The target is a RelE/ParE family toxin of a type II toxin-antitoxin system from Acidobacteriota.

Target sequence: MHELPLTADDHSVHSRGADTELAEAREWYAHQREDLDLEFMQSIDDAFSRIVANPHQYPNVYRSLRRCVVHRFPFAIFYELAVDEVKVIAVFHSRRDPERWKSRG

Starting nanobody, numbered sequentially along the chain: EVQLVESGGGLVQPGGSLRLSCAASGGFGRFDAMGWFRQAPGKEREFVAAILWRSGNTAYADSVKGRFTISADNSKNTAYLQMNSLKPEDTAVYYCAKLSLFGTYDWGQGTLVTVSS

Co-folded model of the target and the binder:
């Protein structure tokens, strides 16, 4: 299990979204080991494929928000379902304060 | 607004094949996908297949695995759904979609596929 420091969200609270969180995590893993960022992104792609194929398979964890665990990395994808559409709300480190993803959306 | 131009539907006998095409306008980010959903009379729309545009990862509904293959031609911004070994239960209106996980989905107008002897 690869660990990302929990300092990434300290300085940019109001501008953060899921795509920014992914970019920051990818960049961090790129500096840790050759190809680790590629392995991370492959795990994200695999999680995305699971969500798209069956978005109801993961139970609600808070109101309408659902959580898909990213394999091998300490991340989860948080998403909502709205009328046949998946909308990713956050890509969040598993040990992060739950209030940060609960306030999104 | 993304425009989706669908083609390829029609009438085919059980065991036959059809290939659906969907050309999309606009650019694709990493978490944009092209896919198909289908809706049979009296039933809810269901997922059929999708392909992530940049990675090429595919996803399929269990009911079509091994029979349907989704692919993409990035130079033409076009996705294809090859449907083999068609069964009467595959009869539906097939909707192409551009799936954006960080935005909204865009939907095609639908194309009728009828599998009947």
């Amino acid at each position: 299990m690869h660990e990302l420091p929990l300092t990434a969200d300290d300085h940019s609270v109001h501008s953060r979204g899921a795509d920014t969180e992914l970019a920051e995590a990818r960049e961090w893993y790129a500096h840790q080991r050759e190809d680790l960022d590629l392995e991370f992104m492959q795990s994200i792609d695999d999680a995305f494929s699971r969500i798209v194929a069956n978005p109801h398979q993961y139970p609600n964890v808070y109101r309408s928000l659902r959580r898909c665990v990213v394999h091998r990395f300490p991340f989860a994808i948080f998403y909502e379902l709205a009328v046949d559409e998946v909308k990713v709300i956050a890509v969040f480190h598993s040990r992060r304060d739950p209030e940060r993803w609960k306030s999104r959306g | 607004e993304v425009q989706l131009v669908e083609s390829g539907g029609g009438l085919v006998q059980p065991g036959g094949s059809l290939r659906l095409s969907c050309a999309a306008s606009g650019g694709f980010g990493r978490f944009d996908a092209m896919g198909w959903f289908r809706q049979a009379p009296g039933k809810e729309r269901e997922f059929v297949a999708a392909i992530l545009w940049r990675s090429g990862n595919t996803a399929y509904a269990d009911s079509v695995k091994g029979r349907f293959t989704i692919s993409a031609d990035n130079s033409k911004n076009t996705a294809y759904l090859q449907m083999n070994s068609l069964k009467p239960e595959d009869t539906a209106v097939y909707y192409c979609a551009k799936l954006s996980l960080f935005g909204t989905y865009d939907w095609g107008q639908g194309t009728l596929v009828t599998v009947s002897s």

All structures and outcomes here are computed predictions, plausible but untested by experiment.

The first step puts arginine in place of Leu52, a CDR2 residue that rests against the target's Asp45 and Phe48. Predicted affinity falls sharply. No reliable pose emerges, perhaps because a long, charged side chain suits the surface of Phe48 poorly, even with an aspartate nearby.

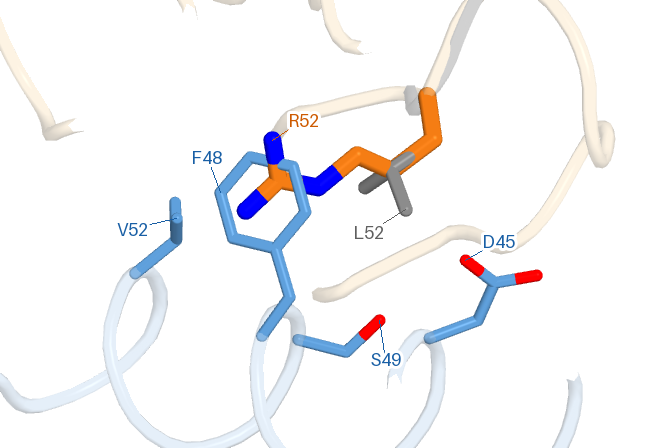
Arginine (orange) in place of Leu52 (gray), overlaid on the reference pose, with target Asp45, Phe48, Ser49 and Val52 in blue. In every panel, a dashed line is a polar contact in that particular model; the text goes by what most predictions agree on, which may be fewer bonds.

With the starting design still the reference, serine goes in place of Ala59, which touches target Ser49 and Ala53, and threonine in place of CDR3's Phe102, which contacts target Ala18, Asp19, Leu22 and Val88. The pair is expected to hurt badly. The binder cannot be placed confidently; both replacements add polarity at packing sites, so either could be responsible.

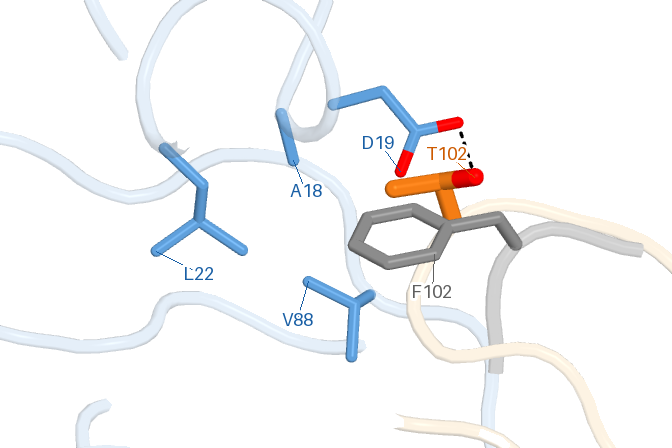
Threonine in place of Phe102, with target Ala18, Asp19, Leu22 and Val88.

Next come isoleucine in place of Phe102 and phenylalanine in place of Tyr105. This CDR3 tyrosine lies along the target's strand at Glu85 and Val86, hydrogen bonding to both. Predicted binding is greatly reduced, and the pose is uncertain. This step cannot separate the lost ring from the lost hydroxyl.

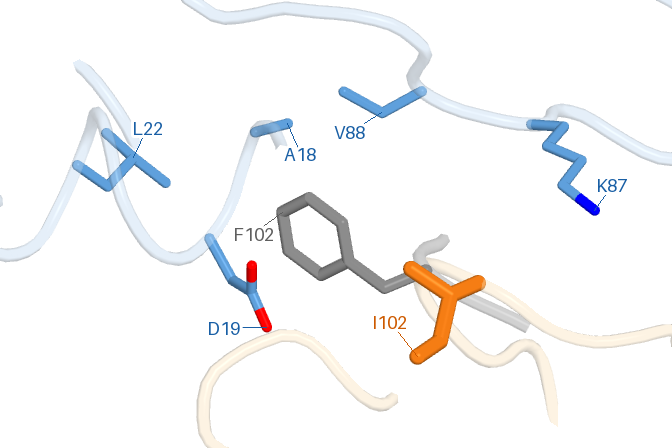
Isoleucine in place of Phe102, overlaid on the reference pose near target Ala18, Leu22 and Val88.

Asparagine in place of Leu99 alters a CDR3 residue that only grazes target Val52. The variant is far inferior by the score and has no dependable pose. So slight a contact hardly explains this, though the leucine may support the loop's shape.

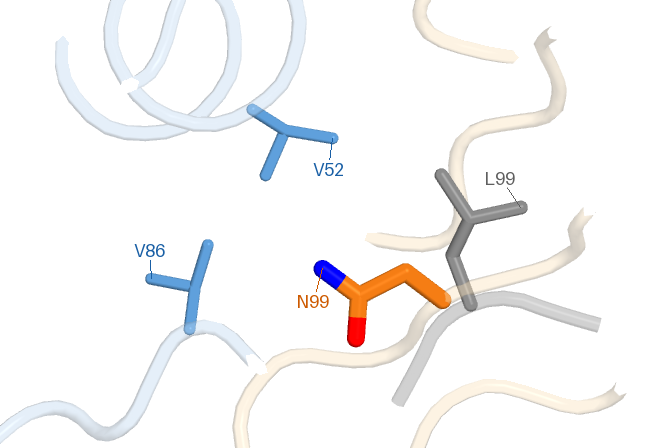
Asparagine in place of Leu99, with target Val52 and Val86.

Glycine in place of Ser55, which brushes target Asp45, is paired with methionine in place of Phe102. This is expected to be a weaker binder. Its contacts are unresolved, but a looser CDR2 backbone or a flexible substitute for the ring could each carry a cost.

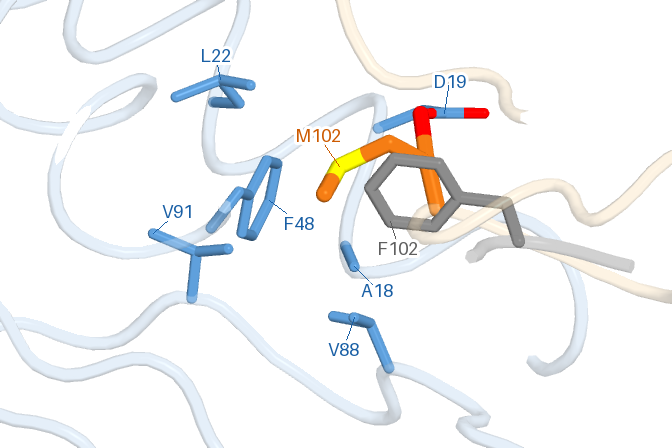
Methionine in place of Phe102, with target Ala18, Leu22, Phe48 and Val88.

Phenylalanine in place of Tyr105 now appears alone, beside target Glu85 and Val86. Predicted affinity drops steeply, with no trustworthy pose. Only the hydroxyl is removed, suggesting that its polarity or hydrogen bonding matters here. This replacement could also account for the earlier loss alongside Ile102.

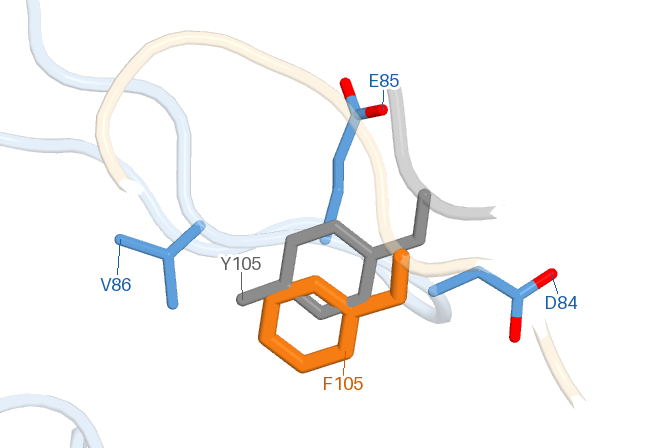
Phenylalanine in place of Tyr105, with target Asp84, Glu85 and Val86.

The next step puts phenylalanine in place of Leu52, against target Asp45 and Phe48. Predicted binding is improved, and this becomes the reference. Phe52 lies on target Phe48 and Ser49, where a broad ring probably covers the helix better. The gain comes although binder Arg30 loses its salt bridge to target Asp45, and binder Asn57 its hydrogen bond to target Asp46.

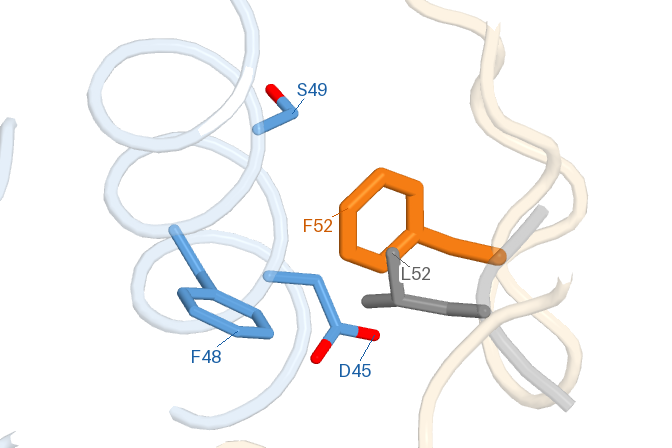
Phenylalanine in place of Leu52, with target Asp45, Phe48 and Ser49.

Glycine goes in place of Leu101, which contacts target Phe48 and Val88, and leucine in place of Phe102, which now also reaches target Val91. Together they are expected to hurt greatly. No clear pose forms, plausibly because the CDR3 tip has lost too much hydrophobic bulk.

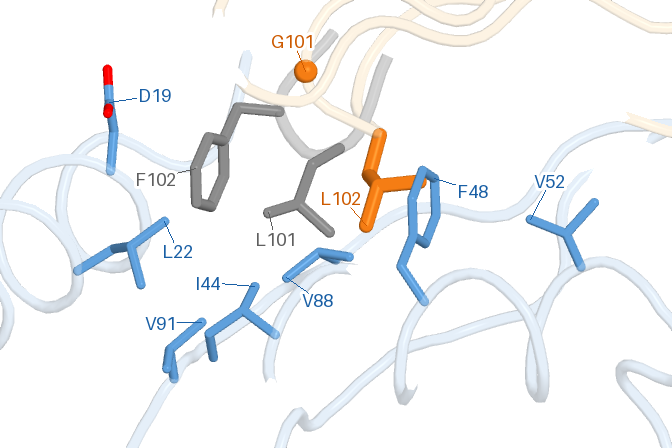
Glycine in place of Leu101 and leucine in place of Phe102, overlaid on the reference pose near target Leu22, Phe48 and Val88.

Aspartate in place of Ser55, now hydrogen bonded to target Asp45, accompanies serine in place of Ala59, in light contact with target Ser49 and Ala53. Predicted affinity falls a long way. The pose is unsettled; repulsion between the aspartates is a reasonable guess, though Ser59 may contribute.

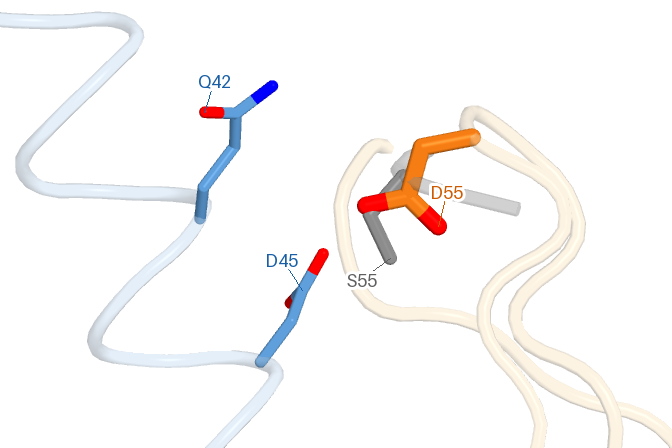
Aspartate in place of Ser55, overlaid on the reference pose near target Gln42 and Asp45.

Tyrosine goes in place of CDR1's Arg30, which has no lasting target contact in the reference, and glycine in place of Thr104, which skims target Glu85. The result is superior by the score, and both replacements are kept. Tyr30 leans on target Met41, Gly104 stays marginal, and binder Tyr105 loses its hydrogen bond to the backbone of target Val86. Either the new packing or added loop freedom might explain the gain.

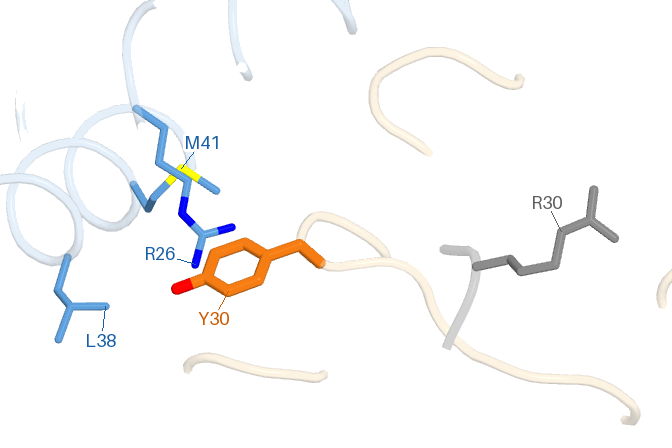
Tyrosine in place of Arg30, with the earlier binder overlaid on the new pose near target Arg26, Leu38 and Met41.

Arginine in place of Phe52, which covers target Asp45, Phe48 and Ser49, is combined with threonine in place of Phe102. Predicted binding is much reduced. Arg52 forms a salt bridge with target Asp45, while Thr102 hydrogen bonds to target Asp19 but no longer reaches Leu22, Val88 or Val91. The polar contacts apparently cannot repay the lost aromatic packing.

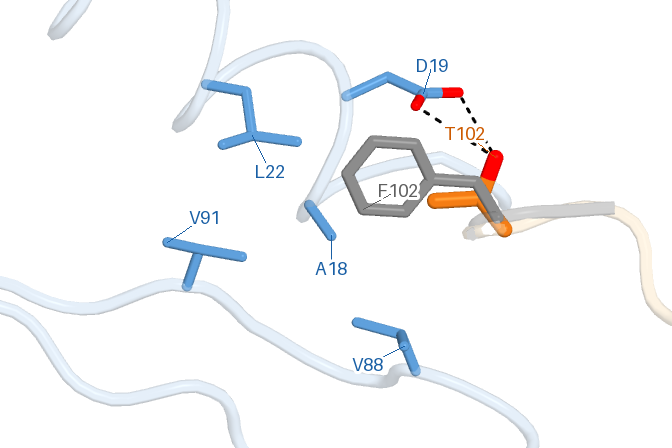
Threonine in place of Phe102, with target Asp19, Leu22, Val88 and Val91.

Leucine goes in place of CDR1's Phe31, which nestles among target Leu22, Met41, Ile44 and Asp45, and aspartate in place of Tyr105, on the target's strand. This is expected to be a far weaker binder, and no convincing pose is found. Reduced packing at position 31 and a negative charge near target Glu85 are both plausible causes.

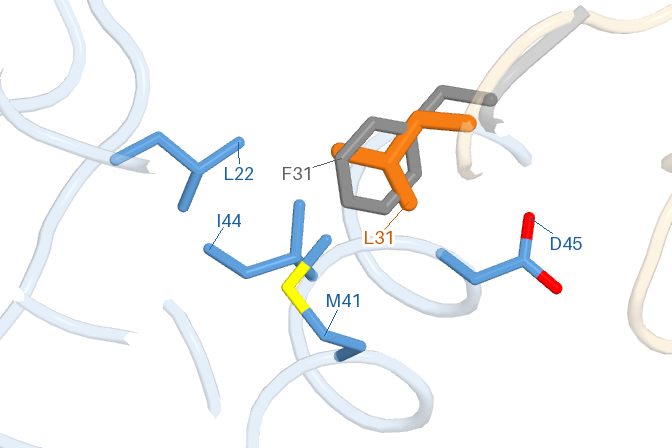
Leucine in place of Phe31, with target Leu22, Met41, Ile44 and Asp45.

Valine in place of Phe31 and isoleucine in place of Phe52 change the rings along the target helix bearing Asp45. By the score, the variant is greatly inferior. Ile52 keeps the same partners, but Val31 touches target Ile44 and Phe48 without reaching Leu22 or Met41. Smaller side chains probably fill this surface less well, and a new salt bridge from binder Arg54 to target Asp45 does not compensate.

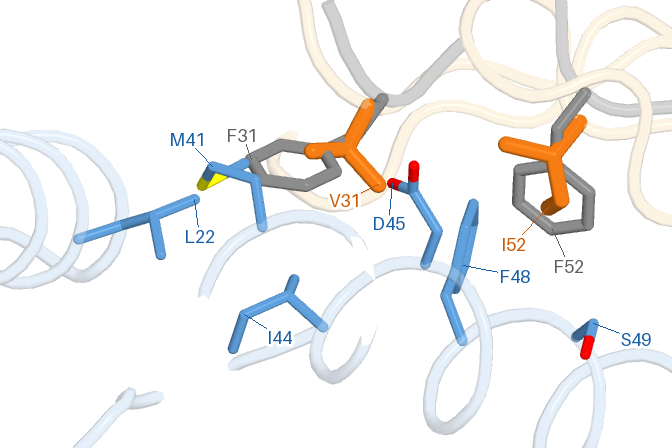
Valine in place of Phe31 and isoleucine in place of Phe52, with target Leu22, Met41, Ile44 and Phe48.

Isoleucine in place of Leu99, now resting on target Val52, comes with asparagine in place of Ser100, which just reaches target Phe48. Predicted affinity rises, and the pair enters the reference. Neither new residue makes much contact, but binder Phe31 gains target Phe48, Phe52 gains target Val52, and Asn57 hydrogen bonds to target Asp45. The benefit may be indirect, through a shift in how the loops sit.

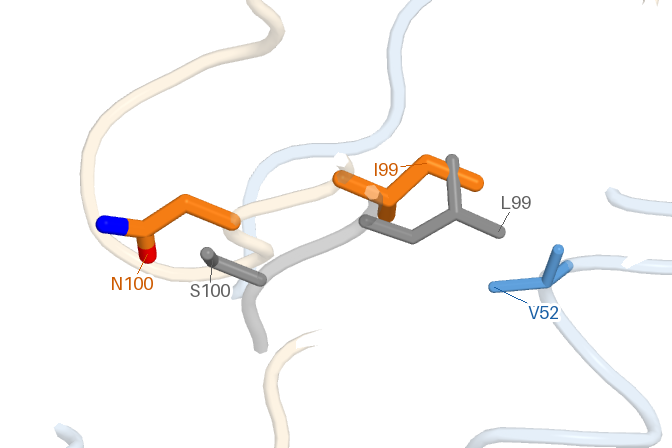
Isoleucine in place of Leu99 and asparagine in place of Ser100, with target Val52.

Leucine goes in place of Phe52, which spans target Phe48, Ser49 and Val52, and isoleucine in place of Asn57, which hydrogen bonds to target Asp45 and Asp46. The step is expected to hurt. Leu52 touches target Asp45 and Ser49 instead, Ile57 merely rests against that aspartate, and binder Ser55 loses its bond to it. Lost packing and lost hydrogen bonds may both matter.

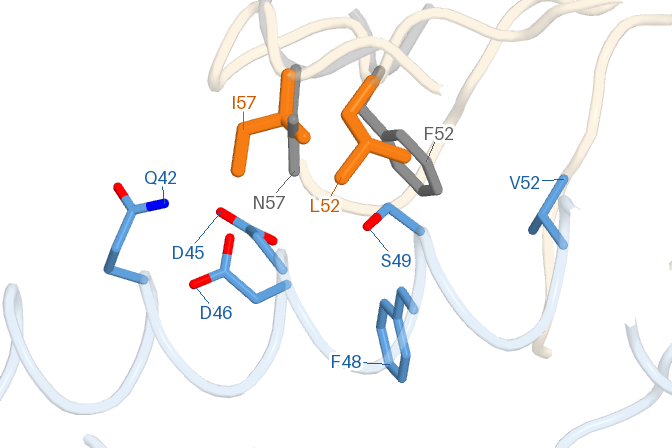
Leucine in place of Phe52 and isoleucine in place of Asn57, with target Asp45, Asp46, Phe48 and Ser49.

Arginine in place of Tyr30 restores the starting residue beside target Met41. Predicted binding is essentially unchanged, so tyrosine stays. Arg30 keeps that contact and forms a salt bridge with target Asp45, but sits near target Arg26, while binder Ser55 and Asn57 lose their bonds to the aspartate. These effects may roughly cancel.

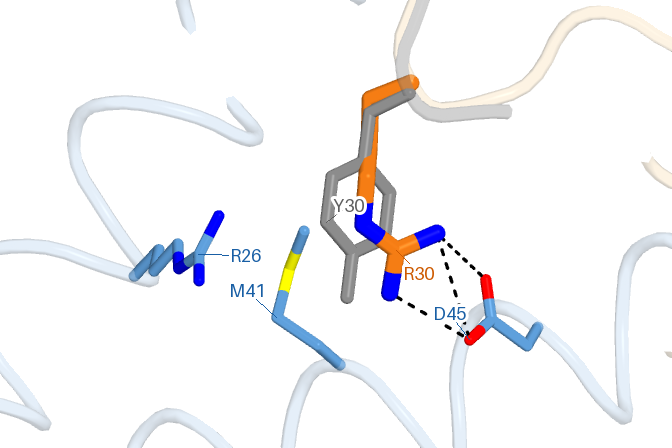
Arginine in place of Tyr30, with target Arg26, Met41 and Asp45.

Aspartate in place of Phe102 changes the residue lying against target Ala18, Asp19, Leu22, Phe48 and Val88. Predicted affinity falls. Asp102 loses that packing and sits close to target Asp19, while binder Leu101 leaves target Val52 and Val86. Charge repulsion and a vacated hydrophobic patch are the likely reasons.

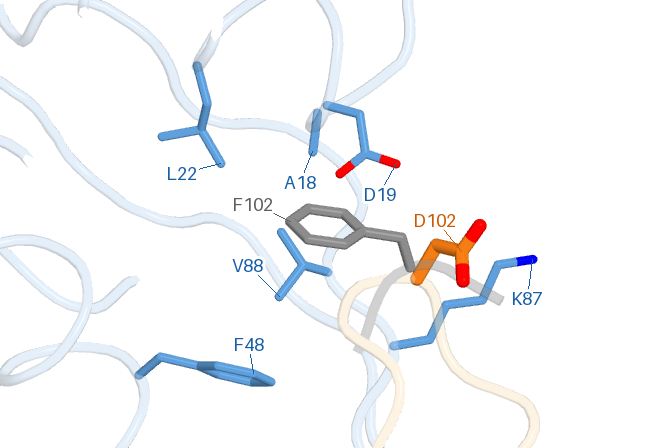
Aspartate in place of Phe102, with target Asp19, Leu22, Phe48 and Val88.

The best design carries Tyr30, Phe52, Ile99, Asn100 and Gly104. It has a confidently modelled interface and is expected to be a far stronger binder than the start.

Final sequence: EVQLVESGGGLVQPGGSLRLSCAASGGFGYFDAMGWFRQAPGKEREFVAAIFWRSGNTAYADSVKGRFTISADNSKNTAYLQMNSLKPEDTAVYYCAKINLFGGYDWGQGTLVTVSS

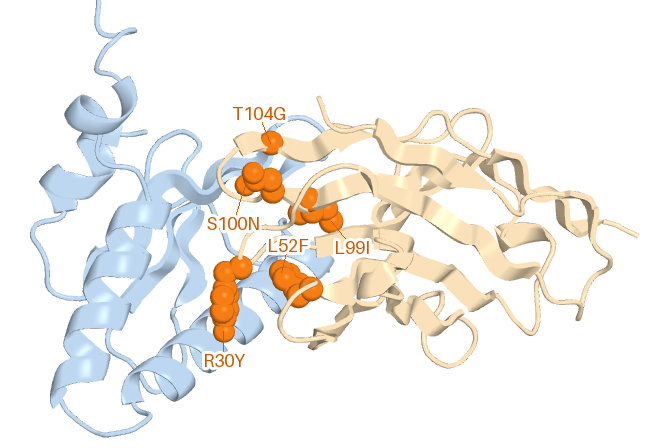
The final complex, with the target pale blue, the binder pale orange and the changed side chains as orange spheres.

The predictions favor a binder that covers the target's hydrophobic surface around Leu22, Phe48 and Val88 with large nonpolar side chains: Phe31, Phe52, Leu101 and Phe102. Single replacements support this at positions 52 and 102, whereas the evidence at 31 and 101 comes from paired changes. Binder Phe47 and Ala59 extend the packing toward target Ala53.

Around that core, the predictions favor neutral hydrogen bonding groups: binder Ser55 and Asn57 facing the target's Asp45 and Asp46 patch, and binder Tyr105, with its hydroxyl, and Trp107 along the strand at target Glu85. Binder Arg45 adds a salt bridge to target Asp84. Position 99 appears to need a hydrophobic residue despite little contact, while position 30 accepts tyrosine or arginine. The predictions disfavor shrinking the core rings, placing acidic residues near the target's own, and trading hydrophobic packing for a salt bridge.